# Fitting a helical minibinder to a GIY-YIG protein

The binder covers a surface of helices and loops on a GIY-YIG domain-containing protein from Bacillales, where exposed aromatic rings lie among polar and positively charged side chains.

Target sequence: MNEHKQTRKQLAKQVSQTLRPMGVYQIENKINGKKLIGSSLYLDTVWNRHLFQLQMGGQHVNKELAQDWKTYGEDAFAFEILEQIKPKDEICTNPEDMKEYKQEIAVLEELWIEKLQPYGDQGYHKVPRTK

Starting 71-residue minibinder: SDEEIKAIVKIKLKELKELMSSDDEYVREQARFFYREYKKMFDTGDPNVSPEMLLFRIRDVIDHLEDYLAQ

Predicted structure:
Amino acid sequence: MNEHKQTRKQLAKQVSQTLRPMGVYQIENKINGKKLIGSSLYLDTVWNRHLFQLQMGGQHVNKELAQDWKTYGEDAFAFEILEQIKPKDEICTNPEDMKEYKQEIAVLEELWIEKLQPYGDQGYHKVPRTK
Amino acid sequence: SDEEIKAIVKIKLKELKELMSSDDEYVREQARFFYREYKKMFDTGDPNVSPEMLLFRIRDVIDHLEDYLAQ
């Protein structure tokens, strides 16, 4: 009884601290080839967030992508994981580690944007101003 | 347990609800939209979304909105 109760509390705590797949992803409009590159600490839920914003009448931060969603429909779009990183451990007990992972995937996101050049007719990103 | 995970979900839903008071219009409206949708899932017990998955969906939204505010 008491041991079962403690084990269940330990599992729930472990789940609340468990790291998810993290890294860089792509959303592509297959009709026109335009890409949106992003990064997430939650690669297994980030697509669901985009779908809710676009399907359910939510406001999407990327206005051009939202307009193309209306024009081409959701079947035109595909989600793909471009790169994952492996955390040091499966459980995060230190908020500074989450900050470090966040910084790492942001750098990877910038590198993927540089590689894929998703601007203008190639994507949904704004051309950098400070060249 | 599911009951302990659900207690954590309640805490995270409260955090998401607090973002409705942001000075930023996008953050306010997104927090309102996702709170309504995820609160409904939590209250009705959607069989396709475990309490654990709902927890991570809420964390993803909070992270997104905090990133947007940090820009």

All structures here are computed, and calculation rather than measurement decides whether a swap strengthens, weakens or preserves binding. Each step edits the baseline, the best design so far, and is compared with it. Swaps carry forward only when they produce a new baseline.

## 1. What does E4A do in helix 1?

Result: The modelled interaction is about the same. Neither the binder's glutamate nor the smaller alanine keeps a steady hold on the target, although binder E52 gains a salt bridge to target R20.

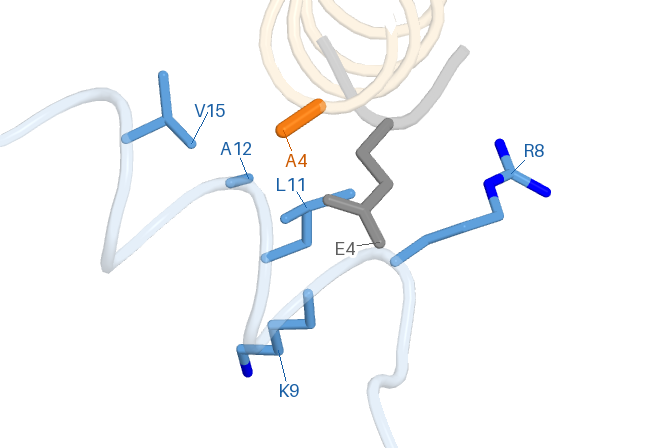
E4A, with the old side chain gray, the new one orange, and target residues including R8, K9 and A12 blue. Here and below, any dashes link polar atoms that lie close in one sampled model; the text follows the consensus of the predictions, so the two can differ.

## 2. How does D60M fare in helix 3?

Result: It is strongly disfavored by the calculation. Binder D60 rests against target Y42 and R49, forming a salt bridge with the arginine. Methionine cannot pair with that charge, a plausible cause, but the variant cannot be placed reliably.

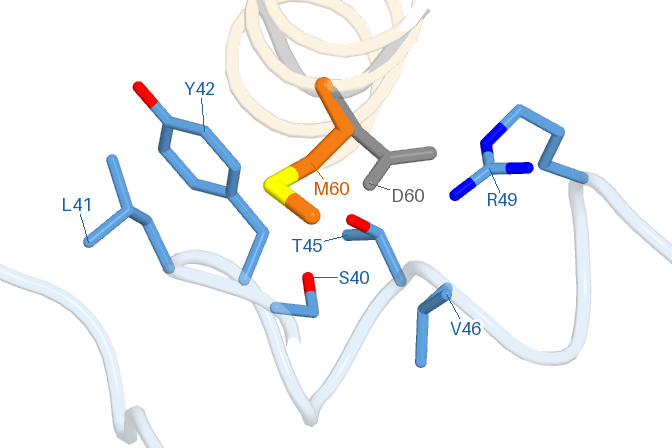
D60M laid onto the earlier pose, near target Y42, T45 and R49.

## 3. What follows from R59K in helix 3?

Result: The modelled interaction gets stronger, and R59K enters the baseline. Like arginine, lysine hydrogen-bonds to the backbone of target S16 and touches Y42. It no longer packs against S16, but binder L55 now does, and binder E52 pairs with target R20. The slimmer side chain may let its neighbors settle closer.

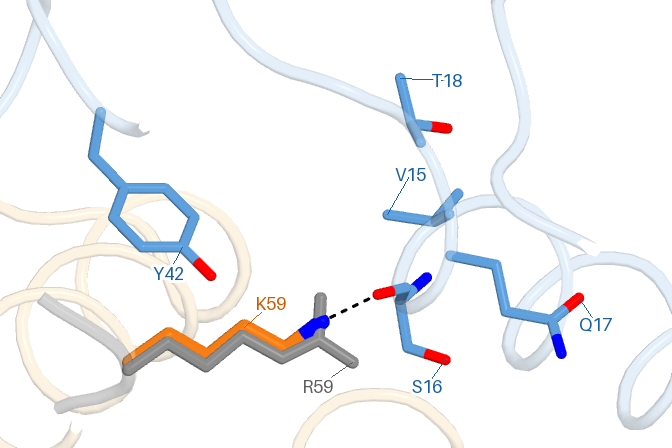
R59K beside target S16 and Y42.

## 4. What happens with I8V/M53Q?

Result: Predicted binding is essentially unchanged. In helix 1, the shorter valine keeps target A12 but loses S16, while binder I5 leaves A12. In helix 3, methionine only grazes target D44 and T45, and glutamine finds no lasting partner. Binder E52 loses its salt bridge, while D60 gains contact with target T45.

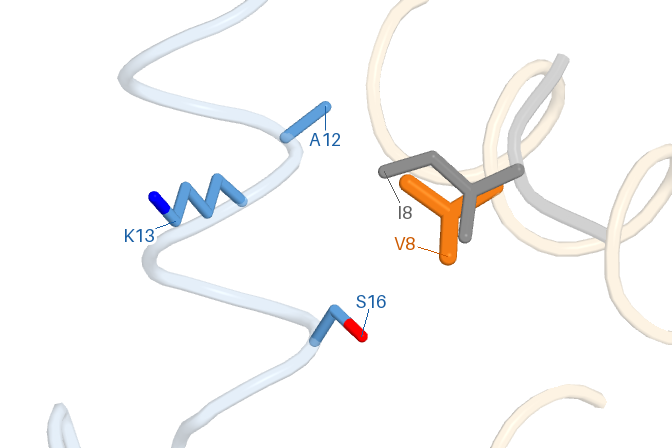
I8V beside target A12, K13 and S16.

## 5. How does R57M affect helix 3?

Result: The variant is expected to be a weaker binder. Methionine retains arginine's contact with target T45 but loses the packing and hydrogen bond to N48. Binder Y38 also loses its bond to N48. New contacts from binder D60 to target S40 and V46 apparently do not compensate.

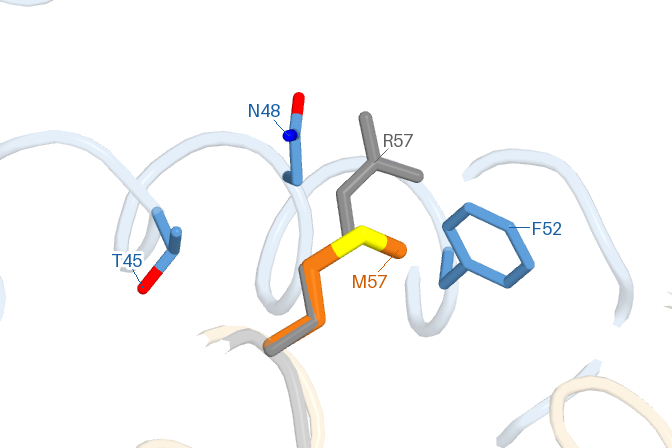
R57M beside target T45, N48 and F52.

## 6. What comes of Q30R/F56W?

Result: The modelled interaction gets much weaker. In helix 2, R30 engages target Q59 more fully but gives up glutamine's hydrogen bond to target Q53. In helix 3, the larger W56 keeps target R20 but trades Y42 for V15, S16 and T18, and binder E52 loses its salt bridge. Either swap could be responsible.

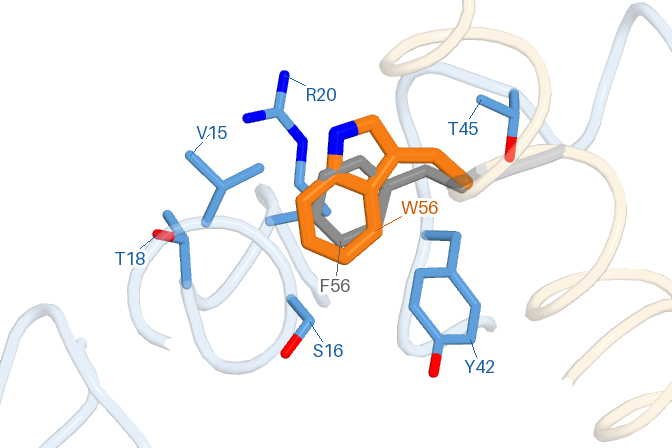
F56W among target V15, S16, T18, R20 and Y42.

## 7. How does Q30R/F56I compare with the baseline?

Result: It is far inferior by the score, with no trustworthy bound arrangement. The swaps remove the amide that bonds to target Q53 and the ring lying against target R20 and Y42. Sharing Q30R with step 6 makes that swap suspect, but both variants also lack F56.

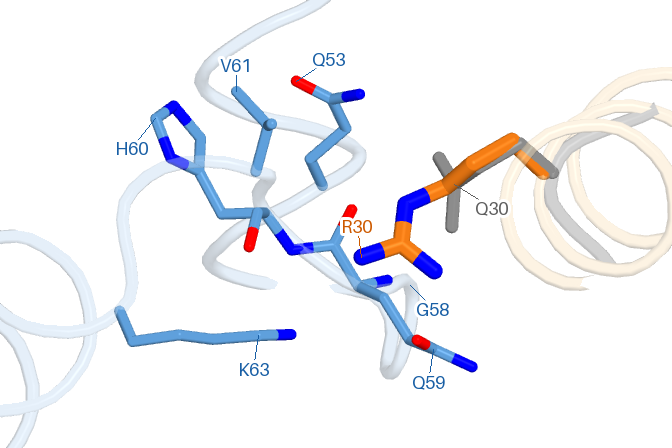
Q30R laid onto the earlier pose, near target Q53 and Q59.

## 8. What is the effect of S1Q/V61Y?

Result: The pair is heavily disfavored by the calculation. The binder's first residue, in a loop, only skims the target before and after. In helix 3, Y61 keeps valine's contact with target R49 and adds Q53, but binder F34 loses R49 and Y38 loses its bond to target N48. The ring may crowd these neighbors, though its effect is not isolated.

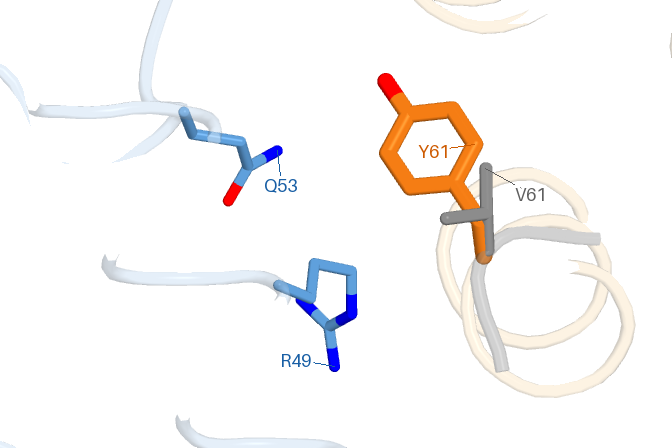
Binder swap V61Y beside target R49 and Q53.

## 9. What does E29K do in helix 2?

Result: The calculation has no real preference. Binder E29 just brushes target Q59, and lysine makes no persistent contact, which probably explains why reversing the charge matters so little.

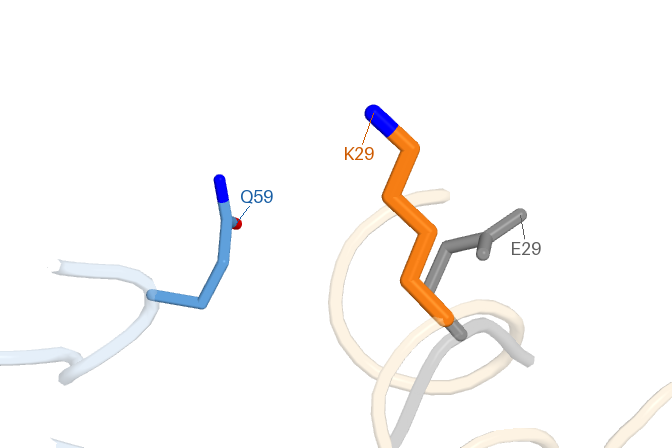
E29K beside target Q59.

## 10. How does M53H fare in helix 3?

Result: The modelled interaction gets weaker. Flexible methionine and ring-shaped histidine both make only glancing contact with target D44 and T45, so the contacts do not explain the loss.

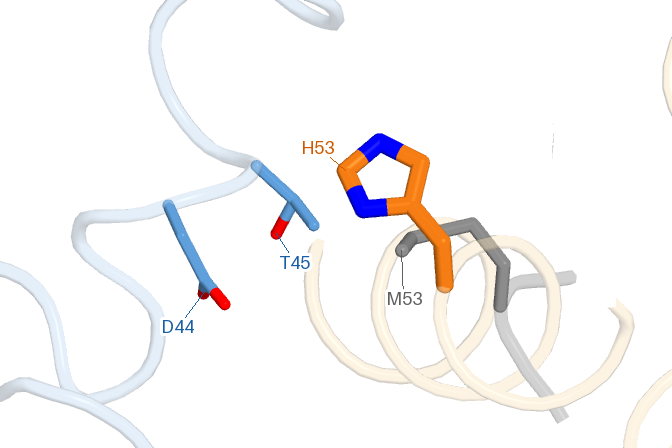
M53H beside target D44 and T45.

## 11. What happens with E4I/R57E?

Result: This is expected to be a much weaker binder, and its placement is uncertain. In the current baseline, binder E4 lies against target R8 and K9, while R57 touches target T45 and hydrogen-bonds to N48. One swap removes an acid near basic residues, and the other shortens a side chain and reverses its charge. Their effects cannot be separated.

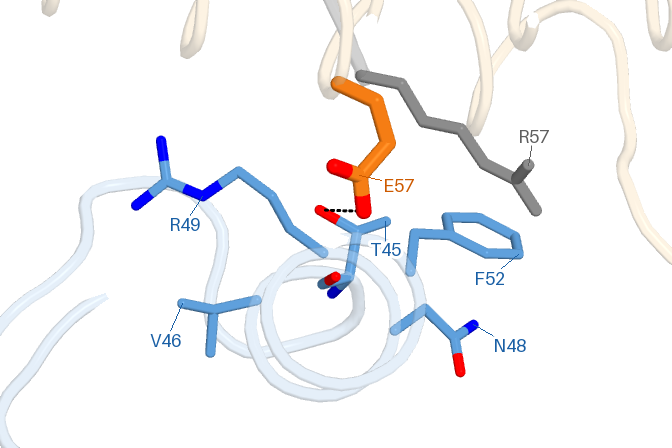
R57E laid onto the earlier pose, near target T45 and N48.

## 12. What follows from D63L in helix 3?

Result: The variant is inferior by the score. Binder D63 touches target Y42 and forms a salt bridge with K102. Leucine packs against both and adds target L41, but cannot pair charges. The salt bridge seems worth more than the extra nonpolar contact.

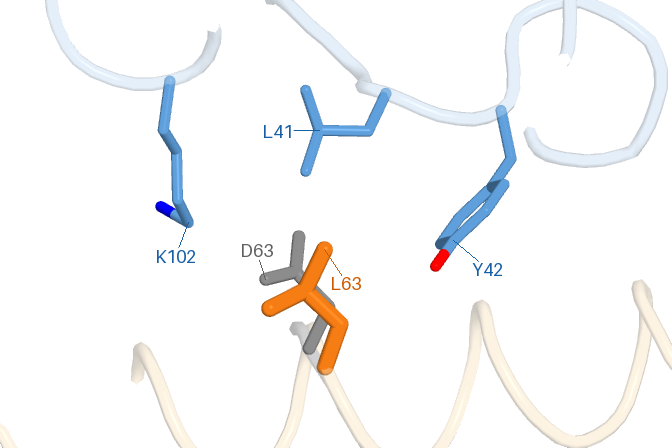
D63L beside target L41, Y42 and K102.

## 13. What comes of Q30N/M53R?

Result: The pair is favored by the calculation, and both swaps join the baseline. The shorter N30 preserves the hydrogen bonds to target Q53 and the Q59 backbone. Binder R53 has no stable contact where methionine had marginal ones, and binder D60 now reaches target T45. These small differences do not reveal which swap helps.

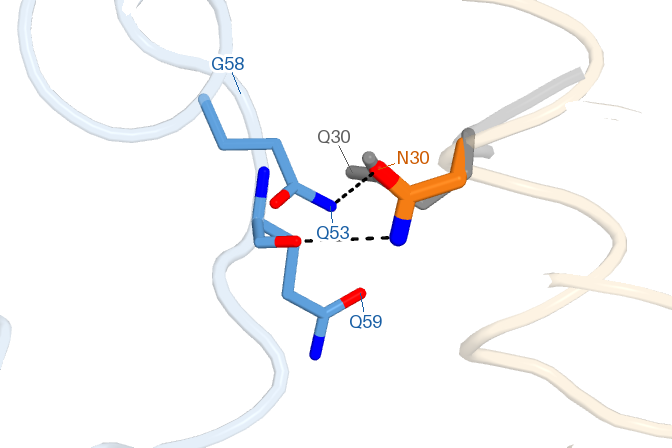
Q30N beside target Q53, G58 and Q59.

## 14. What does F33A do in helix 2?

Result: The modelled interaction gets far weaker, and no dependable pose emerges. Binder F33 covers target F52, M56 and G58. Alanine's methyl group is probably too small to cover this largely nonpolar patch.

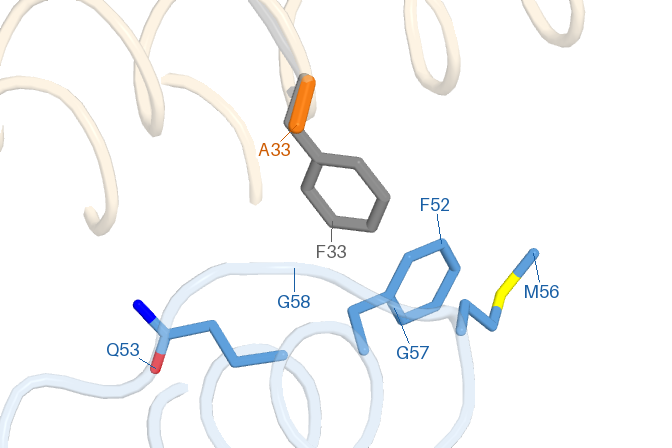
F33A laid onto the earlier pose, near target F52, M56 and G58.

## 15. How does Y26V/R57N compare with the baseline?

Result: It is disfavored by the calculation. In helix 2, Y26 hydrogen-bonds to target Q53 and leans on target Q59 and V61, whereas valine loses the bond and hardly reaches the other two. Binder N57 likewise only grazes target T45 and N48, where arginine packs. Lost reach at either position could account for the decline.

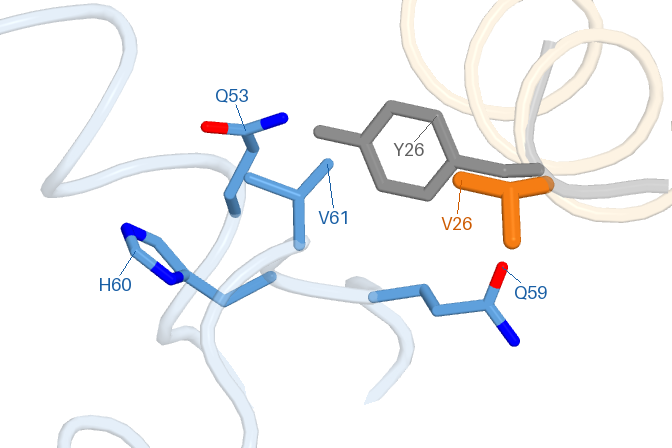
Y26V beside target Q53, Q59 and V61.

## 16. What does E4A do on the current baseline?

Result: The variant is far inferior by the score. Alanine loses glutamate's contacts with target R8 and K9, and the binder shifts. Binder Y26 slips off target Q59, and binder D60 off target T45. The same swap is neutral in step 1, perhaps because E4 has no steady contact to lose there.

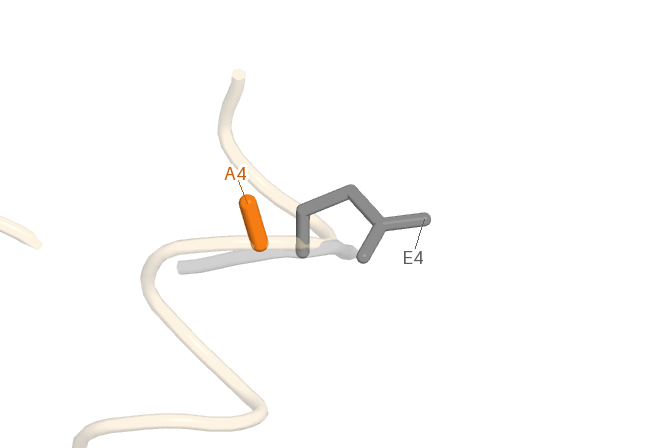
E4A with the old binder laid onto the new pose and no target residue near enough to draw.

## 17. What is the effect of E4Y/K59I?

Result: Predicted binding stays about level, so the baseline stands. Binder Y4 touches target L11 and V15 instead of R8 and K9. Binder I59 loses lysine's hydrogen bond but packs against target S16 and Y42. New packing may offset what the charged residues supply, although the swaps could also mask each other.

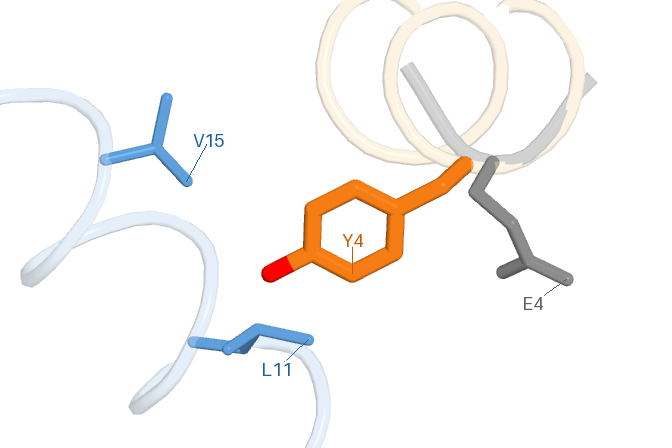
E4Y near target L11 and V15, with the old binder laid onto the new pose.

## 18. How does K59Q fare in helix 3?

Result: The variant is expected to be a weaker binder. Glutamine keeps target Y42 but loses the bond to the S16 backbone. Binder D60 trades target T45 for a hydrogen bond to S40, binder Y38 leaves target F52, and binder D63 loses its salt bridge to target K102. The cost may be spread across the interface.

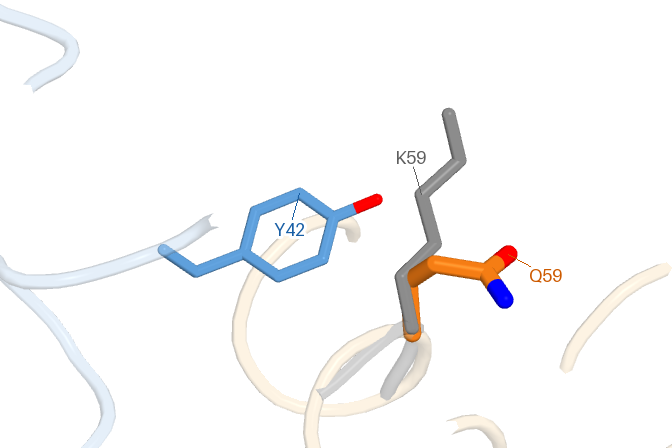
K59Q near target Y42, with the old binder laid onto the new pose.

## What this target wants

The best design comes from step 13. It carries Q30N/M53R/R59K and is expected to be a much stronger binder than the starting design.

Final sequence: SDEEIKAIVKIKLKELKELMSSDDEYVRENARFFYREYKKMFDTGDPNVSPERLLFRIKDVIDHLEDYLAQ

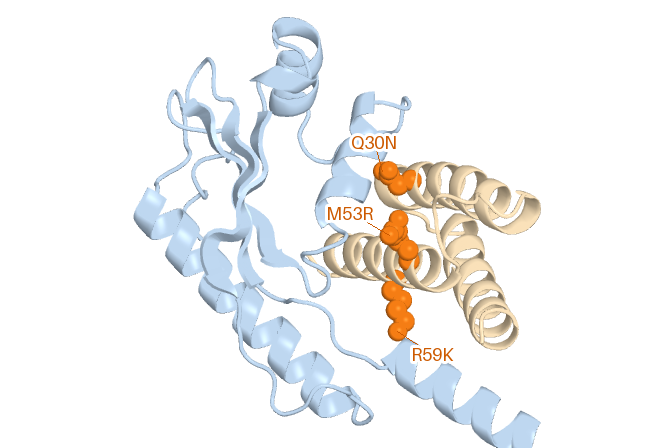
The final complex, with the target pale blue, the binder pale orange and the Q30N/M53R/R59K side chains as orange spheres.

On binder helix 2, the predictions favor aromatic packing with well-placed hydrogen bonds. F33 covers target F52 and M56, alongside F34 and Y38, which no step varies. Binder Y26 and an amide at position 30 both bond to target Q53, though the evidence for them comes from paired swaps.

On helix 3, they favor acids at 60 and 63, opposite target R49 and K102, and arginine at 57, reaching target T45 and N48. At 59, lysine is preferred to arginine or glutamine, while isoleucine is tolerated together with E4Y. Paired swaps also suggest keeping binder F56 and a compact residue at 61.

On helix 1, the best design appears to need a side chain at position 4 that reaches the target. Position 29 tolerates a charge reversal, whereas position 53 matters in ways its contacts do not explain.

The predictions argue against replacing the paired acids with nonpolar residues, shrinking F33, shortening R57, or assuming that a swap harmless on one baseline stays harmless on another.